# Editing a minibinder against a DUF5678 domain

A leucine in the first turn of a helix sits at the heart of this site, with hydrophobic strands beside it. The target is a DUF5678 domain-containing protein from Bacteria candidate phyla, and the binder is a helical minibinder of 86 residues. All structures and binding effects here are computational predictions, with no experimental measurements behind them.

Target sequence: MSHLTDGDRNKLADVLYDKYGKPLEKEHWGEFVAISPKGKSIVAPTLLEAMRKATAKFGRGNFLFKVGPRVVGTAL

Starting binder: SLEELKRRLERFAQNISNTSPRDFLSFVRDFLRARKGLSAEEKAELDIFFDVVAAMMLNQFERQGKDPEEIAALKAEVDRVKARMQ

Here is the predicted structure of the unmutated complex.
Amino acid sequence: MSHLTDGDRNKLADVLYDKYGKPLEKEHWGEFVAISPKGKSIVAPTLLEAMRKATAKFGRGNFLFKVGPRVVGTAL
Amino acid sequence: SLEELKRRLERFAQNISNTSPRDFLSFVRDFLRARKGLSAEEKAELDIFFDVVAAMMLNQFERQGKDPEEIAALKAEVDRVKARMQ
């Protein structure tokens, strides 16, 4: 846990979004989701609100995302 | 003001797909000056919110394939600001 590199944290973020964020895209596009390392999630209309709610309910260490398409690949 | 800074940070997050590294860098360069005079309590949430937004922006710019030199300059300035948040 405490020994995760930035690369490992980015990989975990990708896994969490694919699992818990992707299902939100149809109904919550453009909203924000906070996902705890254990996979619990909260959706809110603003990033600040998602951050506050997740800190209050899950504590520190949550991942924050905008619900929406992720950039994939290297195309310009 | 505190609320103006929070509103600007939220606007960056809301418009993340349409923001350039240079636009965010301009905000980051002004952040410490704009935050001057706020109380420790006011800074506590603001600084956490800054950290979250900066991480999101950098991650998004990398995924979008933005200019690596612009991303590196932004990272360096974000790190400088974070080092001075005490």

That leucine is target L47. The binder's first helix meets it through E10 and A13, with Q14 nearby, and its third helix through F49, V52 and M56. At the edge, binder E45 forms a salt bridge with target R52.

Edits always refer to the binder. Each design is built on and compared with the reference, meaning the best design so far.

## Design 1: K6Q + E10D + Q14S + N59Q

K6Q + E10D + Q14S + N59Q gives a large predicted loss. Q6 trades a like-charge approach to target R52 for contact with target L48. D10 keeps the hydrogen bonds to the target's L47 and L48 backbone, but packs against L48 instead of T46 and L47. S14 loses target F32 and the hydrogen bond to target P45, while Q59 only grazes the target. The shortened side chains at 10 and 14 are plausible culprits, though neither is isolated.

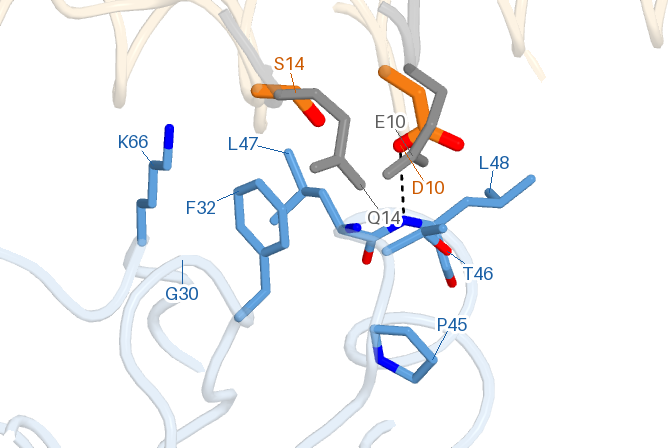
E10D and Q14S near target F32, P45, L47 and L48, with old side chains gray, new ones orange and target residues blue. In every panel, a dashed line is a polar contact in that particular model; a bond that most other predictions lack is treated as absent in the text.

## Design 2: Q14F

Q14F is predicted to destabilize the complex. The backbone hydrogen bond to target K66 survives, but the bond to the target's P45 backbone and the packing on its F32 disappear. A phenyl ring cannot replace the amide's hydrogen bond, and here it gains no packing in return.

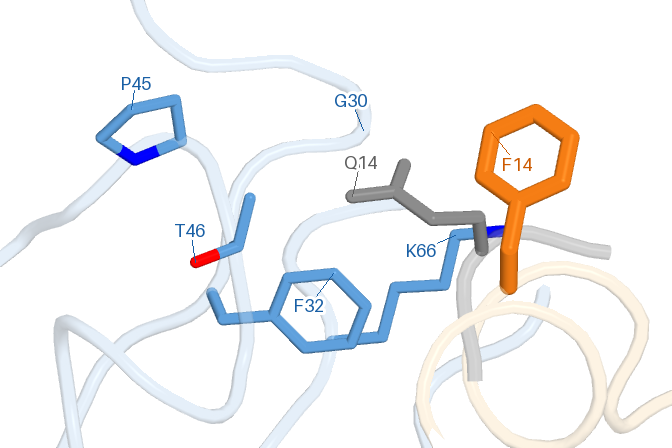
Q14F beside target F32, P45 and K66.

## Design 3: F49L + N59Q

With F49L + N59Q, predicted affinity is higher. L49 covers target L47, L48 and M51, just as the ring did. Where N59 hardly reached the target, Q59 packs against its V71 and V72 and hydrogen-bonds to the V72 backbone. Binder I16 and I48 also gain contacts. The glutamine made no such bond in design 1, so its contribution seems to depend on its surroundings. Both edits enter the reference.

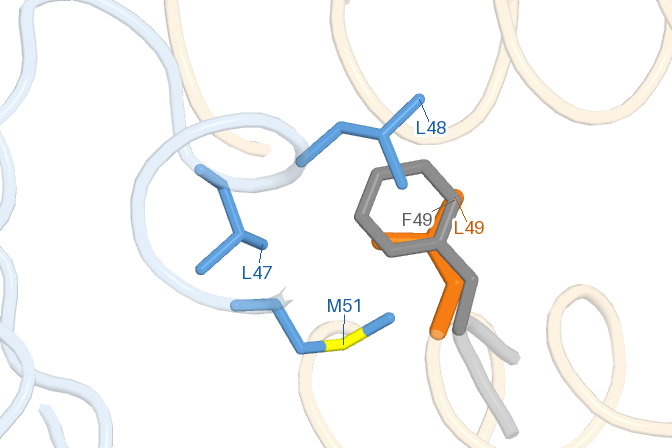
F49L against target L47, L48 and M51.

## Design 4: K6L

K6L ranks better and is carried forward. The lysine sat close to target R52, another positive charge, whereas leucine packs against target L48. Relieving repulsion and adding hydrophobic contact probably both help, although binder E45 loses its own contact with that leucine.

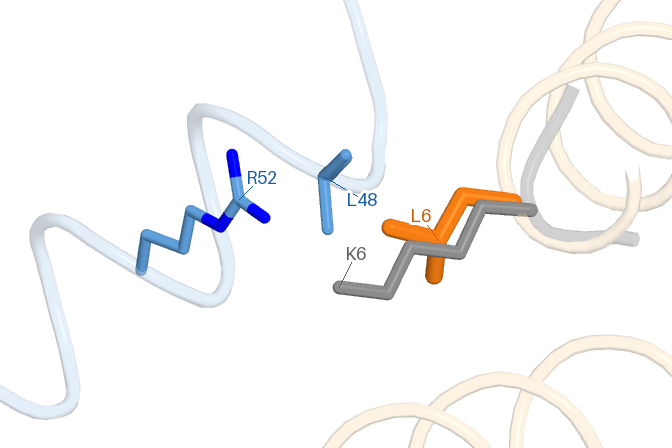
K6L near target L48 and R52.

## Design 5: E10Q + L49I + A55T + Q59F

For E10Q + L49I + A55T + Q59F, the predicted effect is strongly negative. Q10 keeps its hydrogen bond to target L48 but loses the one to L47, and neither Q10 nor I49 packs on that central leucine. F59 gives up target V71 and V72 for target N10 and R70, while T55 stays peripheral. Several anchors weaken together, so the blame cannot be divided.

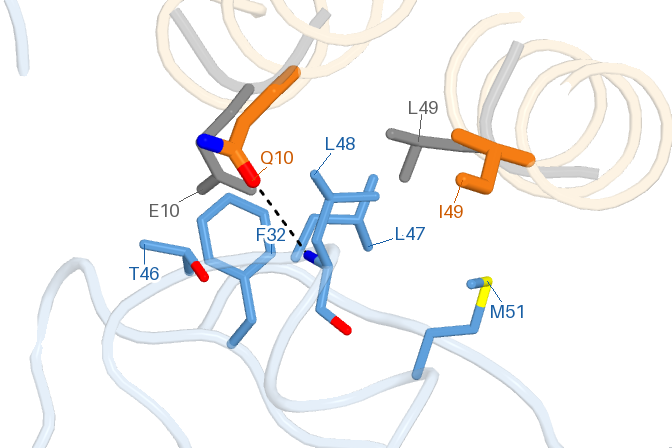
E10Q and L49I around target T46, L47, L48 and M51.

## Design 6: E10K + A13G + V52E + V53L

E10K + A13G + V52E + V53L ranks far worse. No reliable binding pose emerges, so only the old contacts offer clues. Binder V52 lay against target L47, L64, G73 and A75, an unpromising place for a carboxylate. The edits also reverse the charge at 10 and remove the A13 methyl group from target F32 and L47.

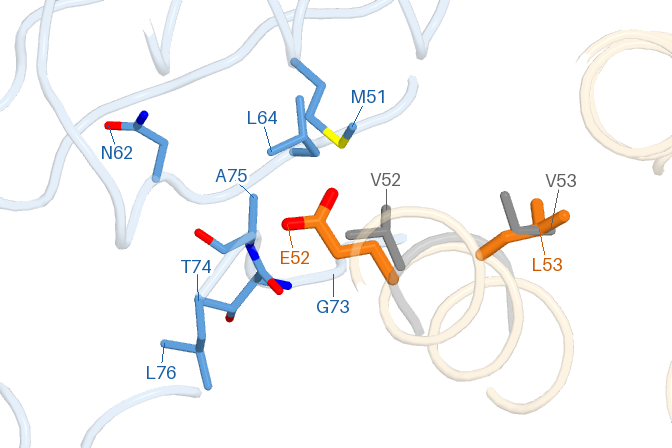
V52E and V53L overlaid on the reference pose, near target M51, L64, G73 and A75.

## Design 7: M56F

M56F is predicted to destabilize the complex greatly. The methionine nestled among target L47, L64, F65, V71 and V72, and the variant has no dependable pose. A rigid ring may be harder to accommodate in this particular binder, but the contacts do not establish a cause.

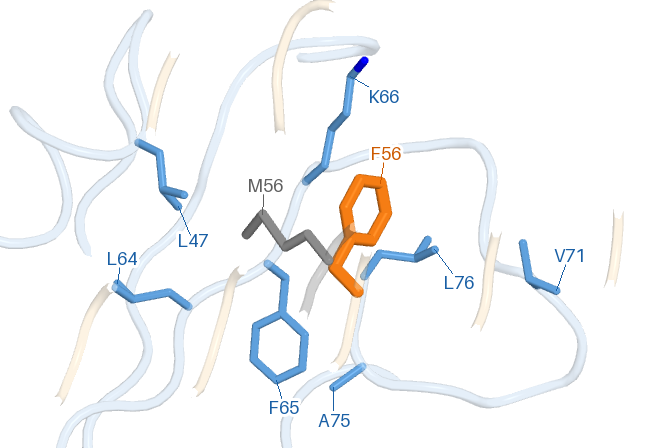
M56F among target L47, L64, F65 and V71.

## Design 8: E10R

With E10R alone, predicted affinity is much lower, and the pose becomes uncertain. The glutamate accepted hydrogen bonds from the backbone of target L47 and L48. A helix's first turn has free NH groups and a partial positive charge, which suit a carboxylate. Arginine is a positively charged donor, so it probably cannot cap that helix.

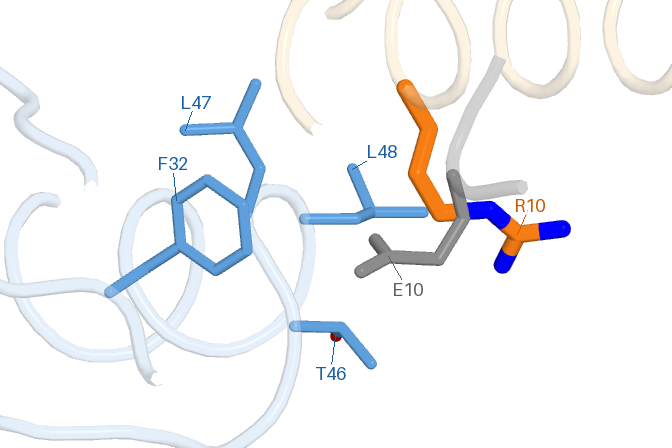
E10R beside target T46, L47 and L48.

## Design 9: L6V + E10K + V52I + A55L

A large predicted loss follows L6V + E10K + V52I + A55L, with no trustworthy pose. Lysine at 10 removes the capping carboxylate, which could be explanation enough. The shorter side chain at 6 and the bulkier ones at 52 and 55 cannot be judged separately.

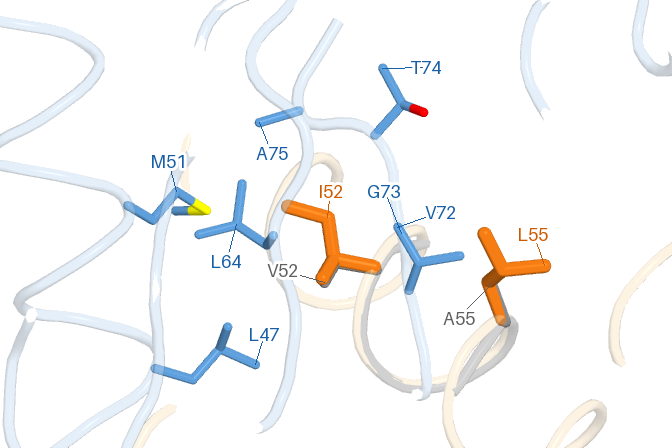
V52I and A55L overlaid on the reference pose, near target L47, L64, V72 and G73.

## Design 10: I48A

I48A ranks worse. Alanine still touches target M51 but no longer reaches target A75. Binder E45 also stops packing on target M51 and R52, and binder R63 loses a hydrogen bond to target P69. New packing by binder L49 and R63 apparently does not make up the difference.

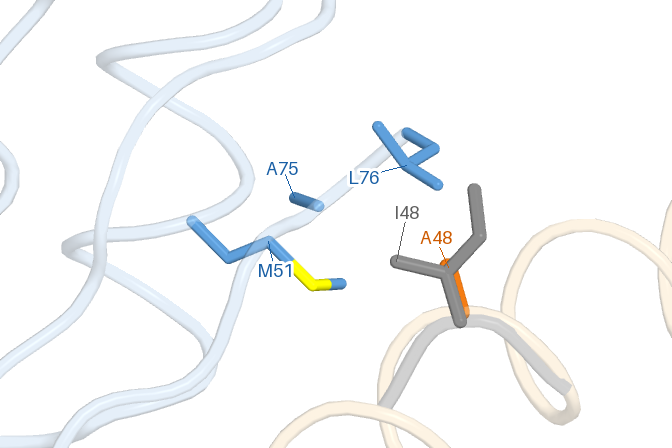
I48A beside target M51 and A75.

## Design 11: L6W + E10V + Q14Y + Q60V

The predicted effect of L6W + E10V + Q14Y + Q60V is heavily negative, and the binder cannot be placed with confidence. Valine at 10 cannot cap the target helix, and tyrosine removes the amide at 14, echoing designs 8 and 2. The roles of W6 and V60 remain unresolved.

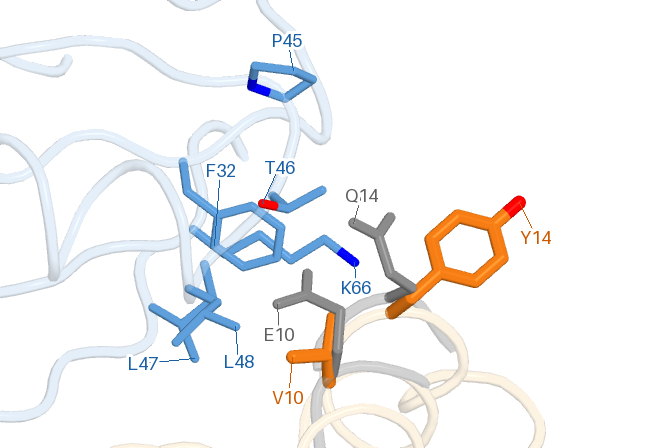
Q14Y and E10V overlaid on the reference pose, near target F32, P45, L47 and L48.

## Design 12: L6M + E45Y + M56W + Q59L

L6M + E45Y + M56W + Q59L lowers predicted affinity sharply. There is no convincing pose to inspect. On chemical grounds, Y45 cannot keep the salt bridge to target R52, L59 cannot make a side-chain hydrogen bond to target V72, and tryptophan may crowd the pocket around binder position 56.

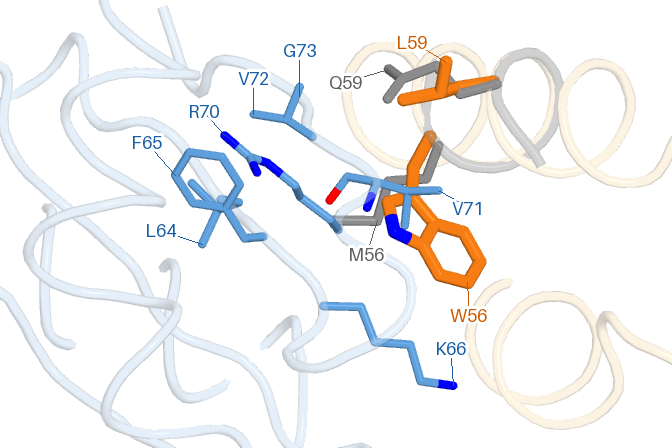
M56W and Q59L overlaid on the reference pose, near target L64, F65, V71 and V72.

## Design 13: I48A + M56F + Q60M + M85R

I48A + M56F + Q60M + M85R gives a predicted gain and becomes the reference. F56 keeps the methionine's partners and adds target F32. M60 packs on target P69, which glutamine only brushed. A48 retains target M51, and R85 has no persistent target contact.

Both I48A and M56F ranked worse alone, so their effects depend on context. Perhaps the smaller residue at 48 lets the helix settle around the ring, or M60 steadies it, but no variant separates these possibilities.

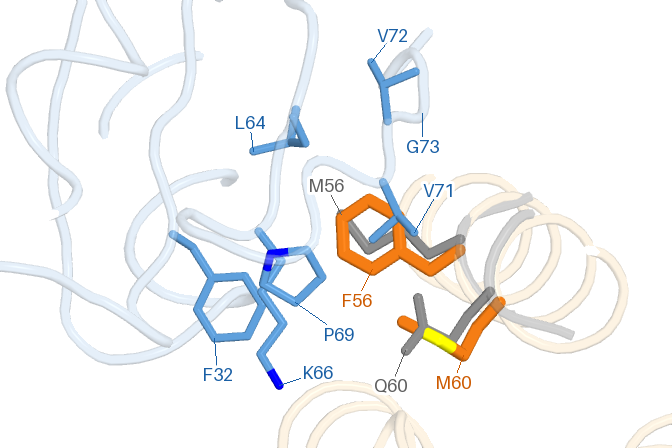
M56F and Q60M near target F32, L64, P69 and V71.

## Design 14: Q14L + V53Y + F56L + R63Y

Q14L + V53Y + F56L + R63Y ranks far below the reference and yields no credible pose. It removes the amide at 14, the ring at 56 and the arginine that hydrogen-bonded to the backbone of target P69 and R70, while adding bulk at 53. Any of these could contribute.

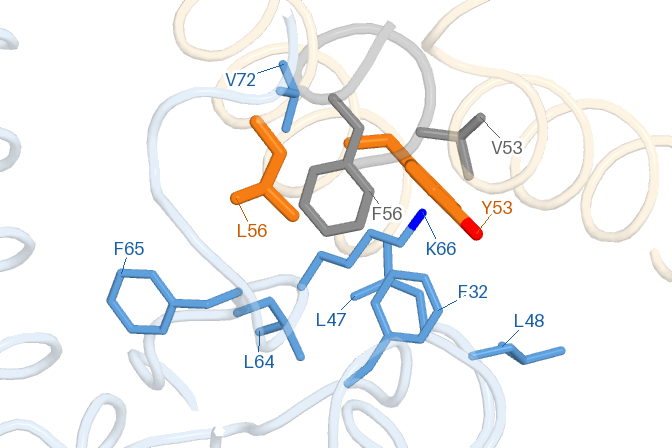
F56L and V53Y near target F32, L47, L64 and F65.

## Design 15: E10V + R63Q

E10V + R63Q is predicted to be strongly destabilizing, leaving the pose unresolved. The edits remove charged side chains that gripped the target backbone at separate spots, L47 and L48 on one side and P69 and R70 on the other. Losing the helix cap is a likely cause, though R63Q may add to it.

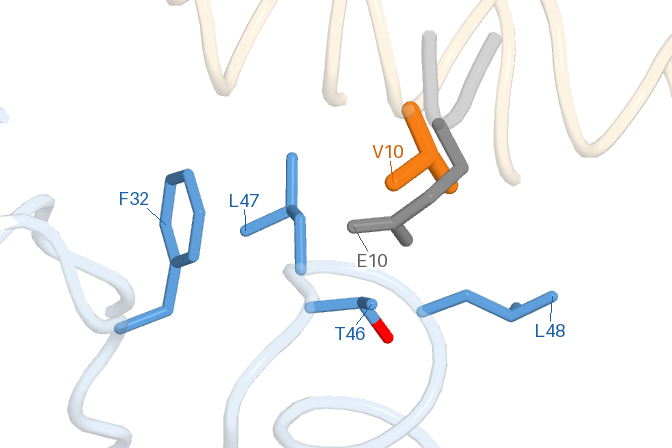
E10V beside target T46, L47 and L48.

## Design 16: A44Q + R63I

Predicted affinity is lower with A44Q + R63I. Q44 gains packing against target R60, but I63 only skims target R70 and V71 and loses the arginine's hydrogen bonds to the target backbone. Those bonds seem to be worth more than the new contact.

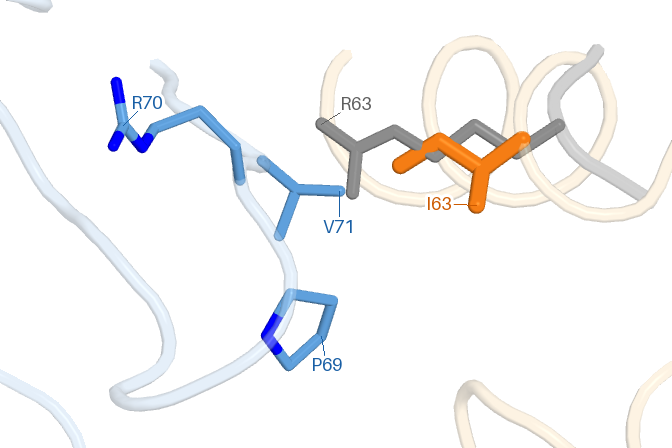
R63I near target P69, R70 and V71.

## Design 17: V53I

V53I produces a large predicted loss, with no well-defined pose. The valine only grazed target L47, so the contacts do not explain why an extra methylene group matters so much. It might disturb the binder's own packing.

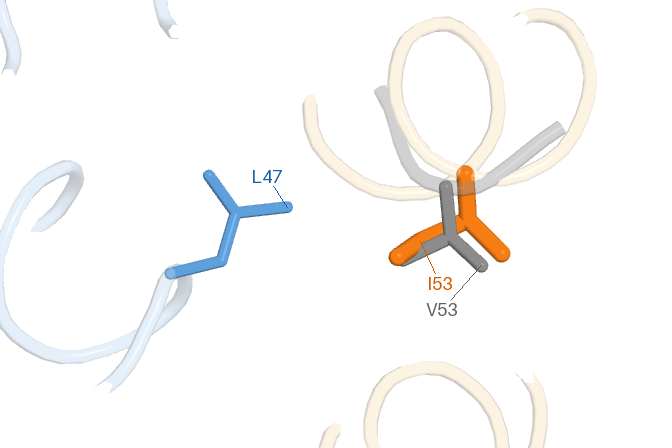
V53I near target L47.

## Design 18: E10L + Q14H + I16V + V52K

E10L + Q14H + I16V + V52K ranks much worse, and its pose is unreliable. The edits remove the helix cap, replace the amide at 14, shorten a side chain resting on target K66 and V71, and put a charge in the hydrophobic center. Their individual costs are unknown.

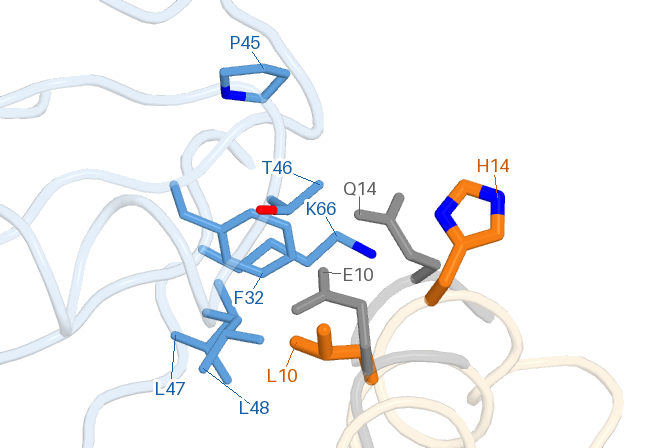
Q14H and E10L overlaid on the reference pose, near target F32, P45, L47 and L48.

## What this target wants

Design 13 is the best overall. It carries K6L, I48A, F49L, M56F, N59Q, Q60M and M85R, ranks far above the starting binder and has a confidently predicted interface.

Final binder: SLEELLRRLERFAQNISNTSPRDFLSFVRDFLRARKGLSAEEKAELDALFDVVAAFMLQMFERQGKDPEEIAALKAEVDRVKARRQ

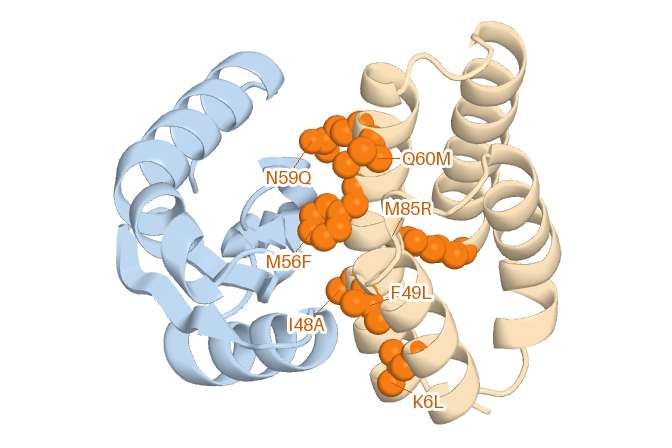
The final complex, with the target pale blue, the binder pale orange and side chains that differ from the start as orange spheres.

The predictions favor a hydrophobic center over target F32, L47, M51 and L64, supplied by binder A13, L49, V52 and F56. Leucine is preferred to lysine at binder position 6, beside target L48 and R52. Phenylalanine at 56 and alanine at 48 are favored only as a set with M60, which covers target P69, and R85.

Around that center, the predictions favor polar side chains that reach the target's backbone. Binder E10 caps the helix at target L47 and L48, and every design replacing it ranks far worse, though only E10R is tested alone. Binder Q14 bonds to target P45, Q59 to target V72, and R63 to target P69 and R70, while E45 pairs with target R52.

The changes to avoid, by these predictions, are losing the glutamate at 10, trading those polar anchors for hydrophobic groups, enlarging V53 and, on less direct evidence, putting a charge at binder position 52.